Engineer: What surface does this nanobody cover on its target, a HAD family phosphatase from a Phycisphaerales bacterium?

The target sequence is MSGHGEGGWGGRGEIRAVVFDLGGVVVKICRSWKEACAAAGEPFHEIAMSPEVLAARKALVRRFEVDAMGEAEFFEAVAGTTGGLYSAEQFRRIHEAWILAEYPGVAGLIDELHDAGVTTGVLSNTNACHWRQLAPHASIAGHKAKFATPAKVRHLHASHLLKLAKPERAIYDEFARLVSLSPGSLLFFDDLEENVHGARGAGWKAEQVDHTGDTAAQMRGHLRTHGVL

The starting nanobody is QVQLQESGGGLVQPGGSLRLSCSASGSTFDISLMGWYRQALGKQRELVANILTDGTADYIDSVKGRFTISRDNAKNMVYLQMNSLKPEDTAVYFCNARERGYSFAWGRDDYWGQGTQVTVSS

Modelled complex:
């Protein structure tokens, strides 16, 4: 019998939605503070990478990722962890430079899924500052996201808006509730093993993407295996 | 900084059992995924099993039903119970710990133990 839930015979549950992570799947991001400093044209200070400073900075990122602190407050606090090596404004510039480009072919893949009658979504751990580059902001007149591909999906969700984060079970349960689909009909792509593992634990289908390669080609291969394309 | 210390390896006959332990120390608050990898002589390191903080576990097919991964978050311990051992399970077993990914942090760290030898031979 199928290991995917139902013991019936019509076979296995049909994939009704394909859900994408953003960083490492749809958009290319910096992979180190040094790379981000270079992308922003800001100096890199090795001392700002001490274990104590990094732990403090990471704790602030966790709060910002779930909207547990405001944007201005975040940049002031994170700059403060460095003892004046970076100003809040420098941190903001480095932060804004973090998202580098879109992966080729993903926008076309989203179109193909829609043409095949499959809906699409995004489920991203991110923050309010980056989100302005990734999604339209209805409260800002004339605003357009810098990267257009994420908003092509039908269900656009993020950690700072849900106040939940991958790989915690709750974010996957909430996504499924919001789209009104059973977990077994969702196929998730993420470049981080823990996020894929969390989705599977919540009853989704999920596949890991190697961010160093052609992410669209990898996802097409998985989609064929799952009978979606 | 996280340090991992494995124990429990050894020599065992086919069909036997071993229990591996991994102790994690240091700044473990951001560790979301822990697991066991193994490396047989002349081969690449491969995943065996991993486990999230909430106990959700996954296994490679060749060990499913024979190995059980578990985790004690209060003690910062992860265990691999290996039953029905076969000669092809012979390898150095490494404990691994991974930080939860960050949307824009300065990277994430993988931490590795030094490994413990498991030998299954008649």
């Amino acid at each position: 019998m199928s290991g995917h839930g139902e013991g019936g015979w019509g076979g296995r549950g049909e994939i009704r939605a394909v859900v994408f992570d953003l960083g490492g799947v749809v958009v290319k991001i910096c992979r180190s503070w040094k790379e981000a400093c270079a992308a922003a044209g800001e100096p890199f200070h090795e001392i700002a990478m001490s274990p104590e400073v990094l732990a403090a900075r990471k704790a602030l990122v966790r709060r910002f990722e779930v909207d547990a602190m405001g944007e201005a407050e975040f940049f002031e606090a994170v700059a403060g962890t460095t003892g004046g090596l970076y100003s809040a404004e420098q941190f903001r510039r480095i932060h804004e430079a973090w998202i580098l480009a879109e992966y080729p072919g993903v926008a076309g893949l989203i179109d193909e899924l829609h043409d095949a009658g499959v809906t699409t979504g995004v489920l991203s751990n991110t923050n309010a500052c980056h989100w302005r580059q990734l999604a339209p902001h209805a409260s800002i007149a004339g605003h357009k996201a810098k990267f257009a591909t994420p908003a092509k999906v039908r269900h656009l969700h993020a950690s700072h808006l849900l106040k939940l984060a991958k790989p915690e079970r709750a974010i996957y349960d909430e996504f499924a509730r919001l789209v009104s689909l059973s977990p077994g009909s969702l196929l998730f792509f993420d470049d981080l093993e823990e996020n894929v593992h969390g989705a599977r634990g919540a009853g989704w289908k999920a596949e890991q993407v190697d961010h160093t390669g052609d992410t669209a080609a990898q996802m097409r291969g998985h989609l064929r295996t799952h009978g979606v394309l | 900084q996280v340090q991992l210390q494995e124990s429990g390896g050894g020599l065992v006959q086919p069909g036997g059992s071993l229990r591996l332990s991994c102790s994690a120390s240091g700044s473990t608050f951001d560790i979301s995924l822990m697991g066991w990898y193994r490396q047989a002589l002349g081969k690449q390191r491969e995943l065996v099993a991993n486990i999230l903080t909430d106990g959700t576990a996954d296994y490679i097919d060749s060990v499913k039903g024979r190995f059980t991964i578990s985790r004690d978050n209060a003690k910062n311990m992860v265990y691999l119970q290996m039953n029905s051992l076969k000669p092809e399970d012979t390898a150095v077993y490494f404990c691994n710990a991974r930080e939860r990914g960050y949307s824009f942090a300065w990277g994430r760290d993988d931490y590795w133990g030094q490994g413990t030898q498991v030998t299954v031979s008649s």

Analyst: It covers a mostly helical surface. CDR3 lies over target K58, R62, E65 and a hydrophobic patch around V61 and W98, while all three CDRs reach the helix bearing E193, E194 and H197. Numbering is sequential along each chain. Every structure here, and every gain, loss or tie, is a computational estimate rather than a measurement.

Engineer: Each step alters the parent sequence, the best nanobody so far. What does D109->W in CDR3 do?

Analyst: It ranks about the same, so the parent sequence stays. Aspartate forms a salt bridge with target K58, whereas tryptophan finds no lasting contact. That bridge seems dispensable, perhaps because binder E99 also pairs with the lysine.

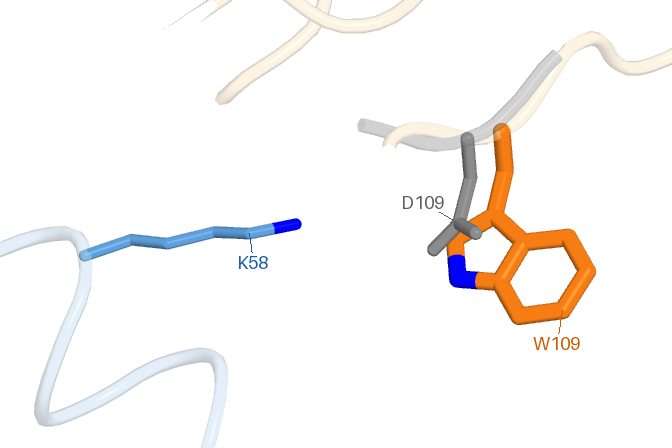
D109->W beside target K58, with the old side chain gray, the new one orange and target residues blue. Dashes in these pictures mark polar contacts in a single prediction; only those that persist from model to model count as bonds in the text.

Engineer: What about L33->P/E99->R, in CDR1 and CDR3?

Analyst: The pair is expected to be a much weaker binder and is dropped. Leucine rests against target E193 and E194, and glutamate pairs with target K58. The variant cannot be placed reliably, but proline may distort its loop, and arginine would face a like charge.

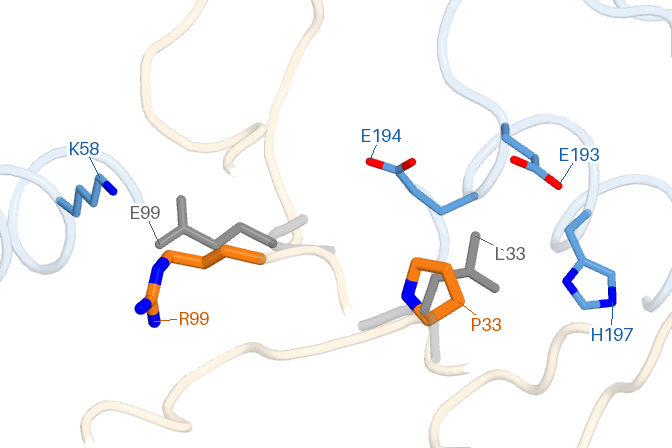
L33->P/E99->R laid onto the parent's pose, with target K58, E193, E194 and H197.

Engineer: And R108->Y in CDR3?

Analyst: That ranks worse and is not kept. A salt bridge to target E194 gives way to packing against target L192, and binder G101 loses a backbone hydrogen bond to target R62. The new packing probably cannot make up for the charge pair.

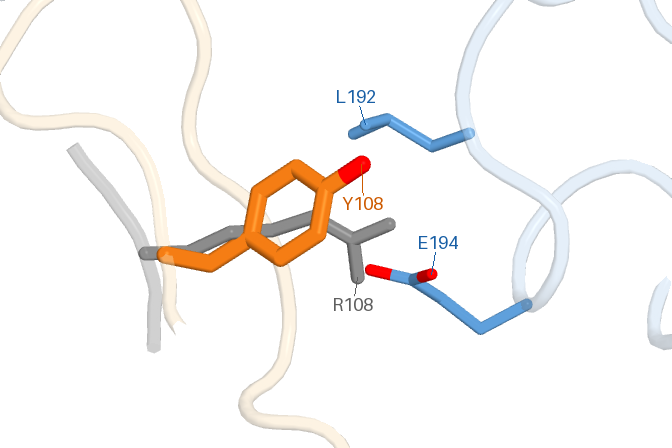
R108->Y with target L192 and E194.

Engineer: How does E99->H/A105->W in CDR3 fare?

Analyst: It is a poorer predicted binder, so we leave it. Histidine removes the negative charge facing target K58, and tryptophan adds bulk where alanine only grazes target W98. With the binding position uncertain, either could be responsible.

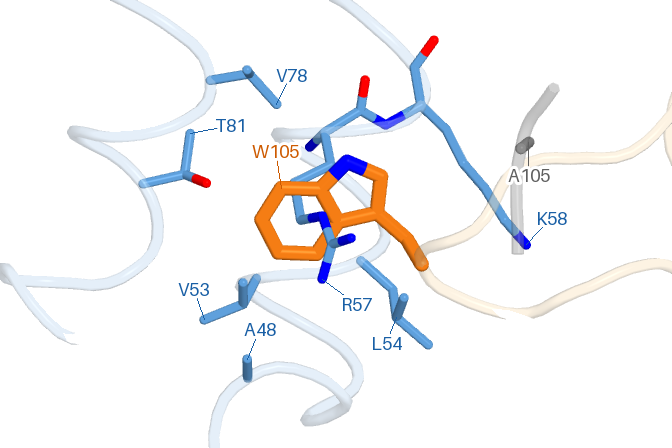
A105->W laid onto the parent's pose, near target L54, R57 and K58.

Engineer: What happens with W106->G in CDR3?

Analyst: This is expected to be a stronger binder and becomes the parent sequence. Tryptophan packs against target W33, M49, L54, R57 and W98, while glycine only brushes most of them. However, binder A105 gains packing and a backbone hydrogen bond with target R57. Removing the ring may let the loop settle closer.

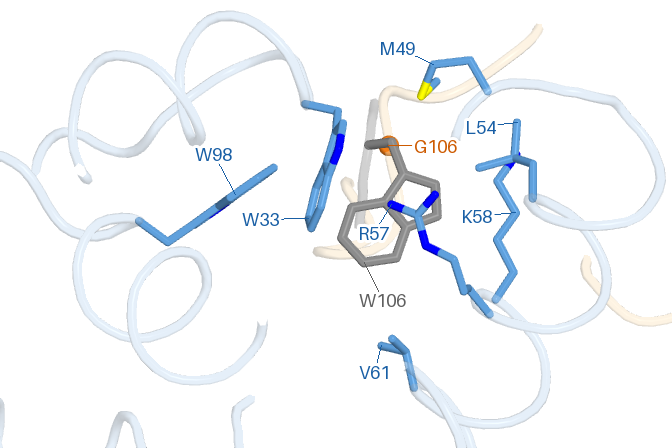
W106->G among target W33, M49, L54, R57 and W98.

Engineer: What about N50->G/L52->I in CDR2?

Analyst: It ranks worse, and neither is kept. Position 50 makes only light contact before and after. Leucine lies against target P167, E194 and H197, but isoleucine retains only P167. Its branching near the backbone may fit less well, though the replacements are not separated.

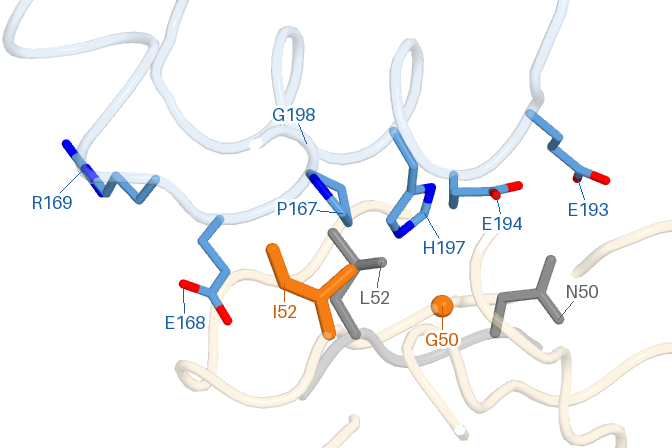
N50->G/L52->I near target P167, E193, E194 and H197.

Engineer: And T56->S/R98->Y, in CDR2 and CDR3?

Analyst: The result is a far poorer predicted binder and is discarded. Threonine just skims target H197 and G201, whereas arginine forms a salt bridge with target E193. No dependable binding position emerges, and losing that charge is the likelier cause.

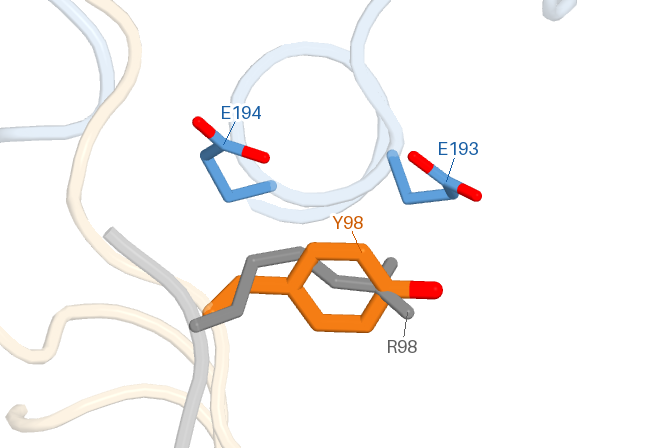
R98->Y with target E193 and E194.

Engineer: How about E99->D/G101->T in CDR3?

Analyst: That ranks much worse, leaving the parent sequence in place. The shorter aspartate still pairs with target K58. Glycine's backbone hydrogen bonds to target R62 and E194 give way to threonine packing against L192 and hydrogen bonding to E194. These contacts do not explain so large a drop.

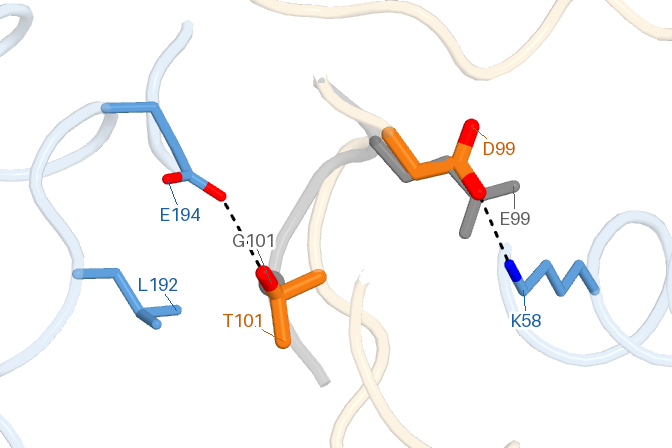
E99->D/G101->T with target K58, L192 and E194.

Engineer: What does D58->E/G101->Y do, in CDR2 and CDR3?

Analyst: It is a better predicted binder, and both replacements carry forward. The longer glutamate keeps aspartate's contact with target H197 and adds a salt bridge to target R200. Tyrosine trades glycine's backbone bonds for packing against target L192, so those bonds appear expendable. Either replacement could supply the gain.

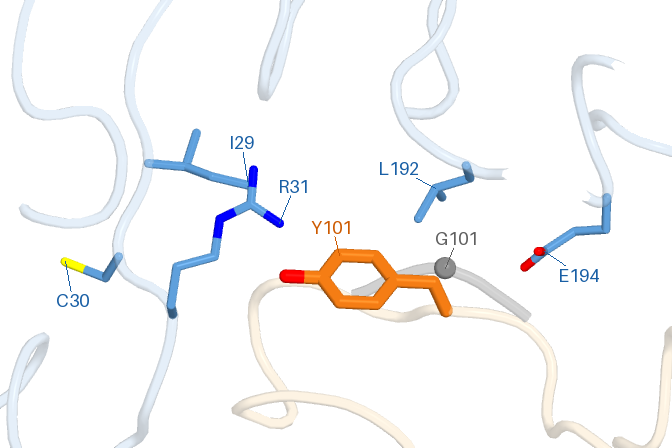
D58->E/G101->Y, showing the tyrosine near target R31, L192 and E194.

Engineer: And G107->I in CDR3?

Analyst: It ranks worse and is set aside. Glycine hardly meets target K58, while isoleucine packs against target M49 and L54. Binder F104 loses its backbone hydrogen bond to target R57, suggesting that the added bulk shifts the loop.

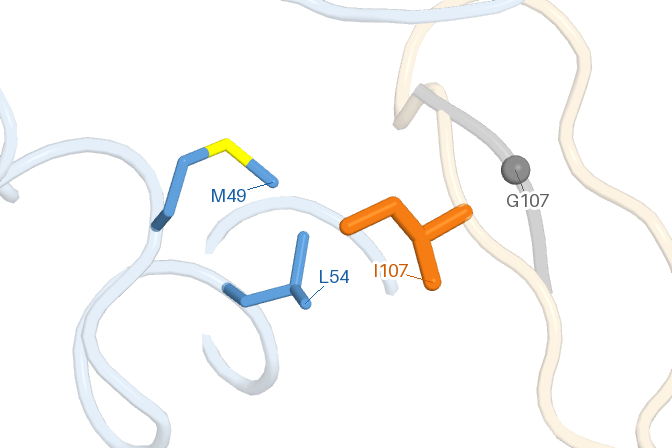
G107->I with target M49 and L54.

Engineer: What comes of Y102->E/F104->Y in CDR3?

Analyst: We get a far poorer predicted binder and keep neither. At 102, tyrosine covers target K58, V61 and R62, but glutamate meets only K58. At 104, the new hydroxyl can hydrogen bond to target H95, but packing with target F74 and I94 disappears. Both replacements plausibly weaken nonpolar packing.

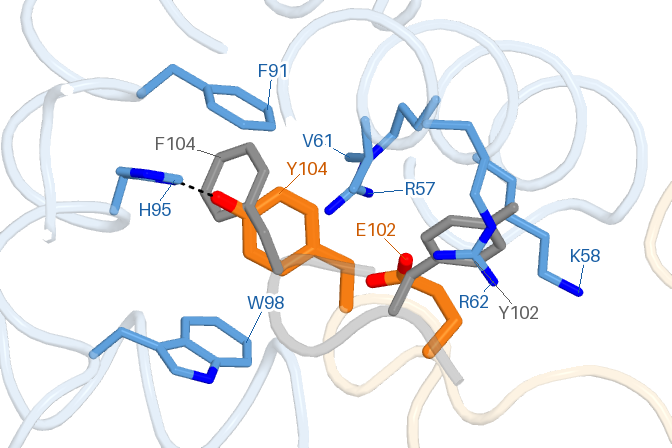
Y102->E/F104->Y with target K58, V61, R62, F91, H95 and W98.

Engineer: How does R98->F/R100->N in CDR3 compare?

Analyst: It is expected to be a much weaker binder and is dropped. Binder R98 pairs with target E193, while R100 pairs with target E65 and hydrogen bonds to the K166 backbone. The variant has no trustworthy placement, and neither neutral side chain can form a salt bridge.

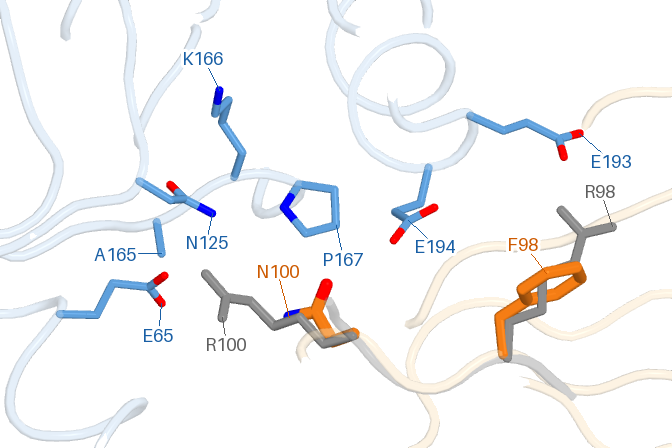
R98->F/R100->N laid onto the parent's pose, with target E65, K166 and E193.

Engineer: And R100->I alone?

Analyst: This ranks far worse, so arginine stays. Isoleucine loses the links to target E65 and K166 and makes no stable contact instead. Binder F104 also loses contacts with target R57 and I94, so arginine may help position the loop.

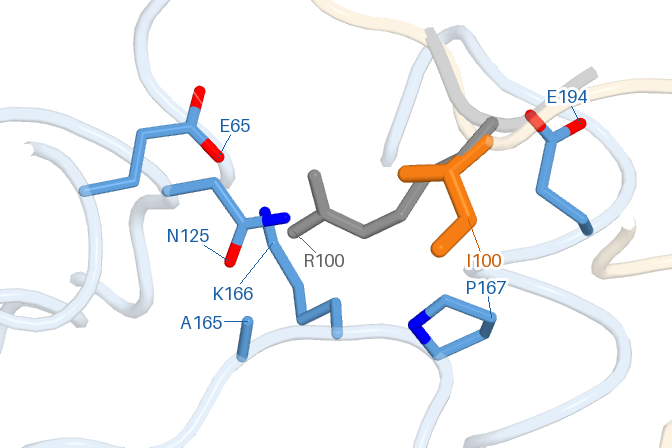
R100->I near target E65, K166 and P167.

Engineer: What about A105->G in CDR3?

Analyst: It is a poorer predicted binder and is not adopted. Alanine packs against target K58 and bonds through its backbone to target R57; glycine merely grazes them. The methyl group probably provides both packing and backbone restraint.

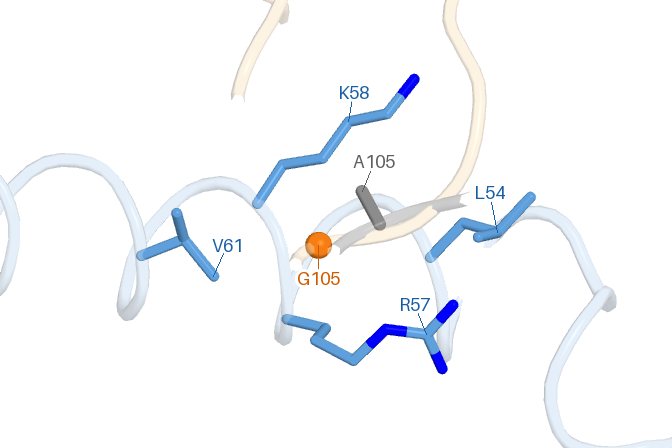
A105->G with target L54, R57, K58 and V61.

Engineer: What does S32->V/T56->S do, in CDR1 and CDR2?

Analyst: The pair ranks better and becomes the parent sequence. Serine at 32 scarcely reaches target E194, whereas valine packs against it and P167. Position 56 keeps its backbone hydrogen bond to target H197. Valine's added nonpolar surface is a plausible cause, but it is never tested alone.

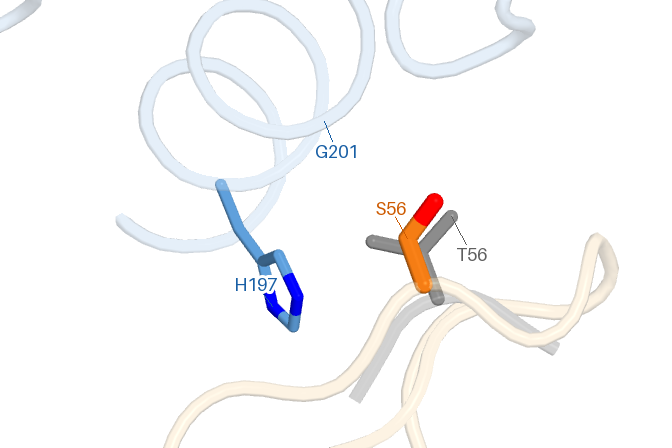
S32->V/T56->S, showing position 56 with target H197 and G201.

Engineer: And R100->G/S103->N in CDR3?

Analyst: That is expected to be a far weaker binder and is discarded. In this parent, arginine only skims target A165, K166 and E168, and glycine just brushes E194. Asparagine keeps serine's backbone hydrogen bond to target W98, loses the side-chain one and meets target I29. The contacts leave the size of the loss unexplained.

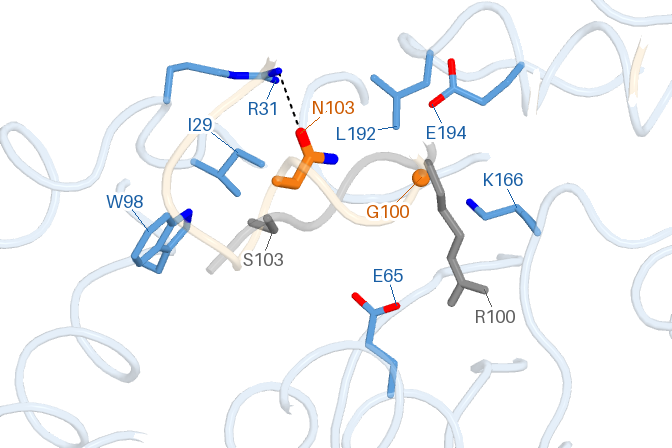
R100->G/S103->N near target I29, E65, W98 and K166.

Engineer: How about F29->L/S103->G, in CDR1 and CDR3?

Analyst: It ranks about level, so the parent sequence is unchanged. Leucine packs against target R62 as phenylalanine does. Glycine gives up serine's hydrogen bonds to target W98, which suggests they are not essential.

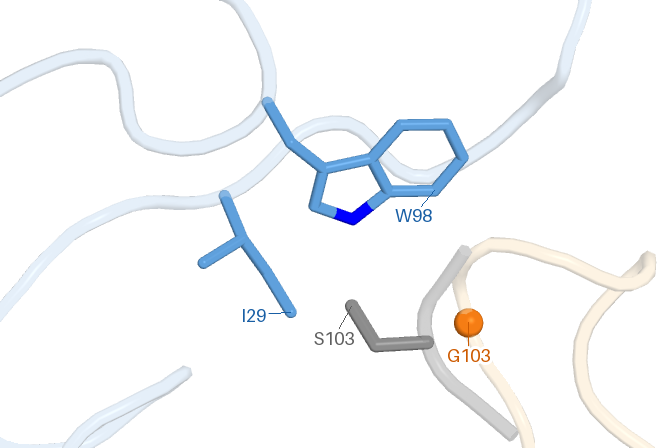
S103->G with target I29 and W98.

Engineer: Which design comes out best?

Analyst: The one carrying S32->V/T56->S/D58->E/G101->Y/W106->G. It is a far better predicted binder than the start, with a confidently modelled interface.

Its sequence is QVQLQESGGGLVQPGGSLRLSCSASGSTFDIVLMGWYRQALGKQRELVANILTDGSAEYIDSVKGRFTISRDNAKNMVYLQMNSLKPEDTAVYFCNARERYYSFAGGRDDYWGQGTQVTVSS

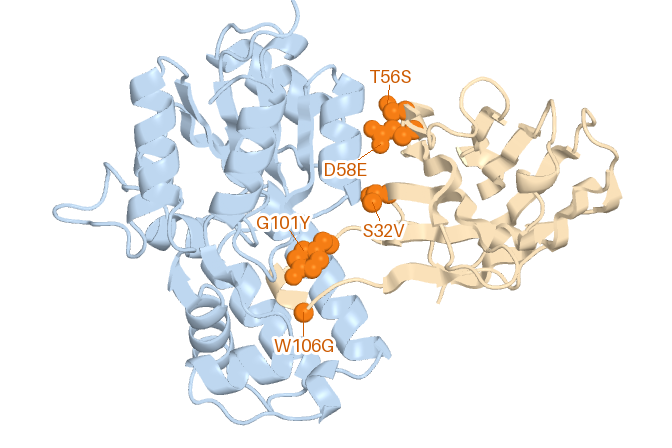
The final complex, with the target pale blue, the binder pale orange and side chains that differ from the start as orange spheres.

Engineer: So what does this target want from a binder?

Analyst: The predictions favor a nonpolar aromatic ring at binder 104, among target V61, F74, I94 and W98, with Y102 across target K58, V61 and R62. They favor binder R98 and R108 facing target E193 and E194, glutamate at 99 facing target K58, and arginine at 100 despite its faint final contacts.

Around these, they favor binder V32 and L52 against target P167, E58 reaching target R200, and Y101 against target L192, although that evidence comes from paired replacements. Binder 105 to 107 do best small, as alanine, glycine and glycine. The predictions argue against adding bulk there or removing the three arginines, even when a new hydrophobic contact is on offer.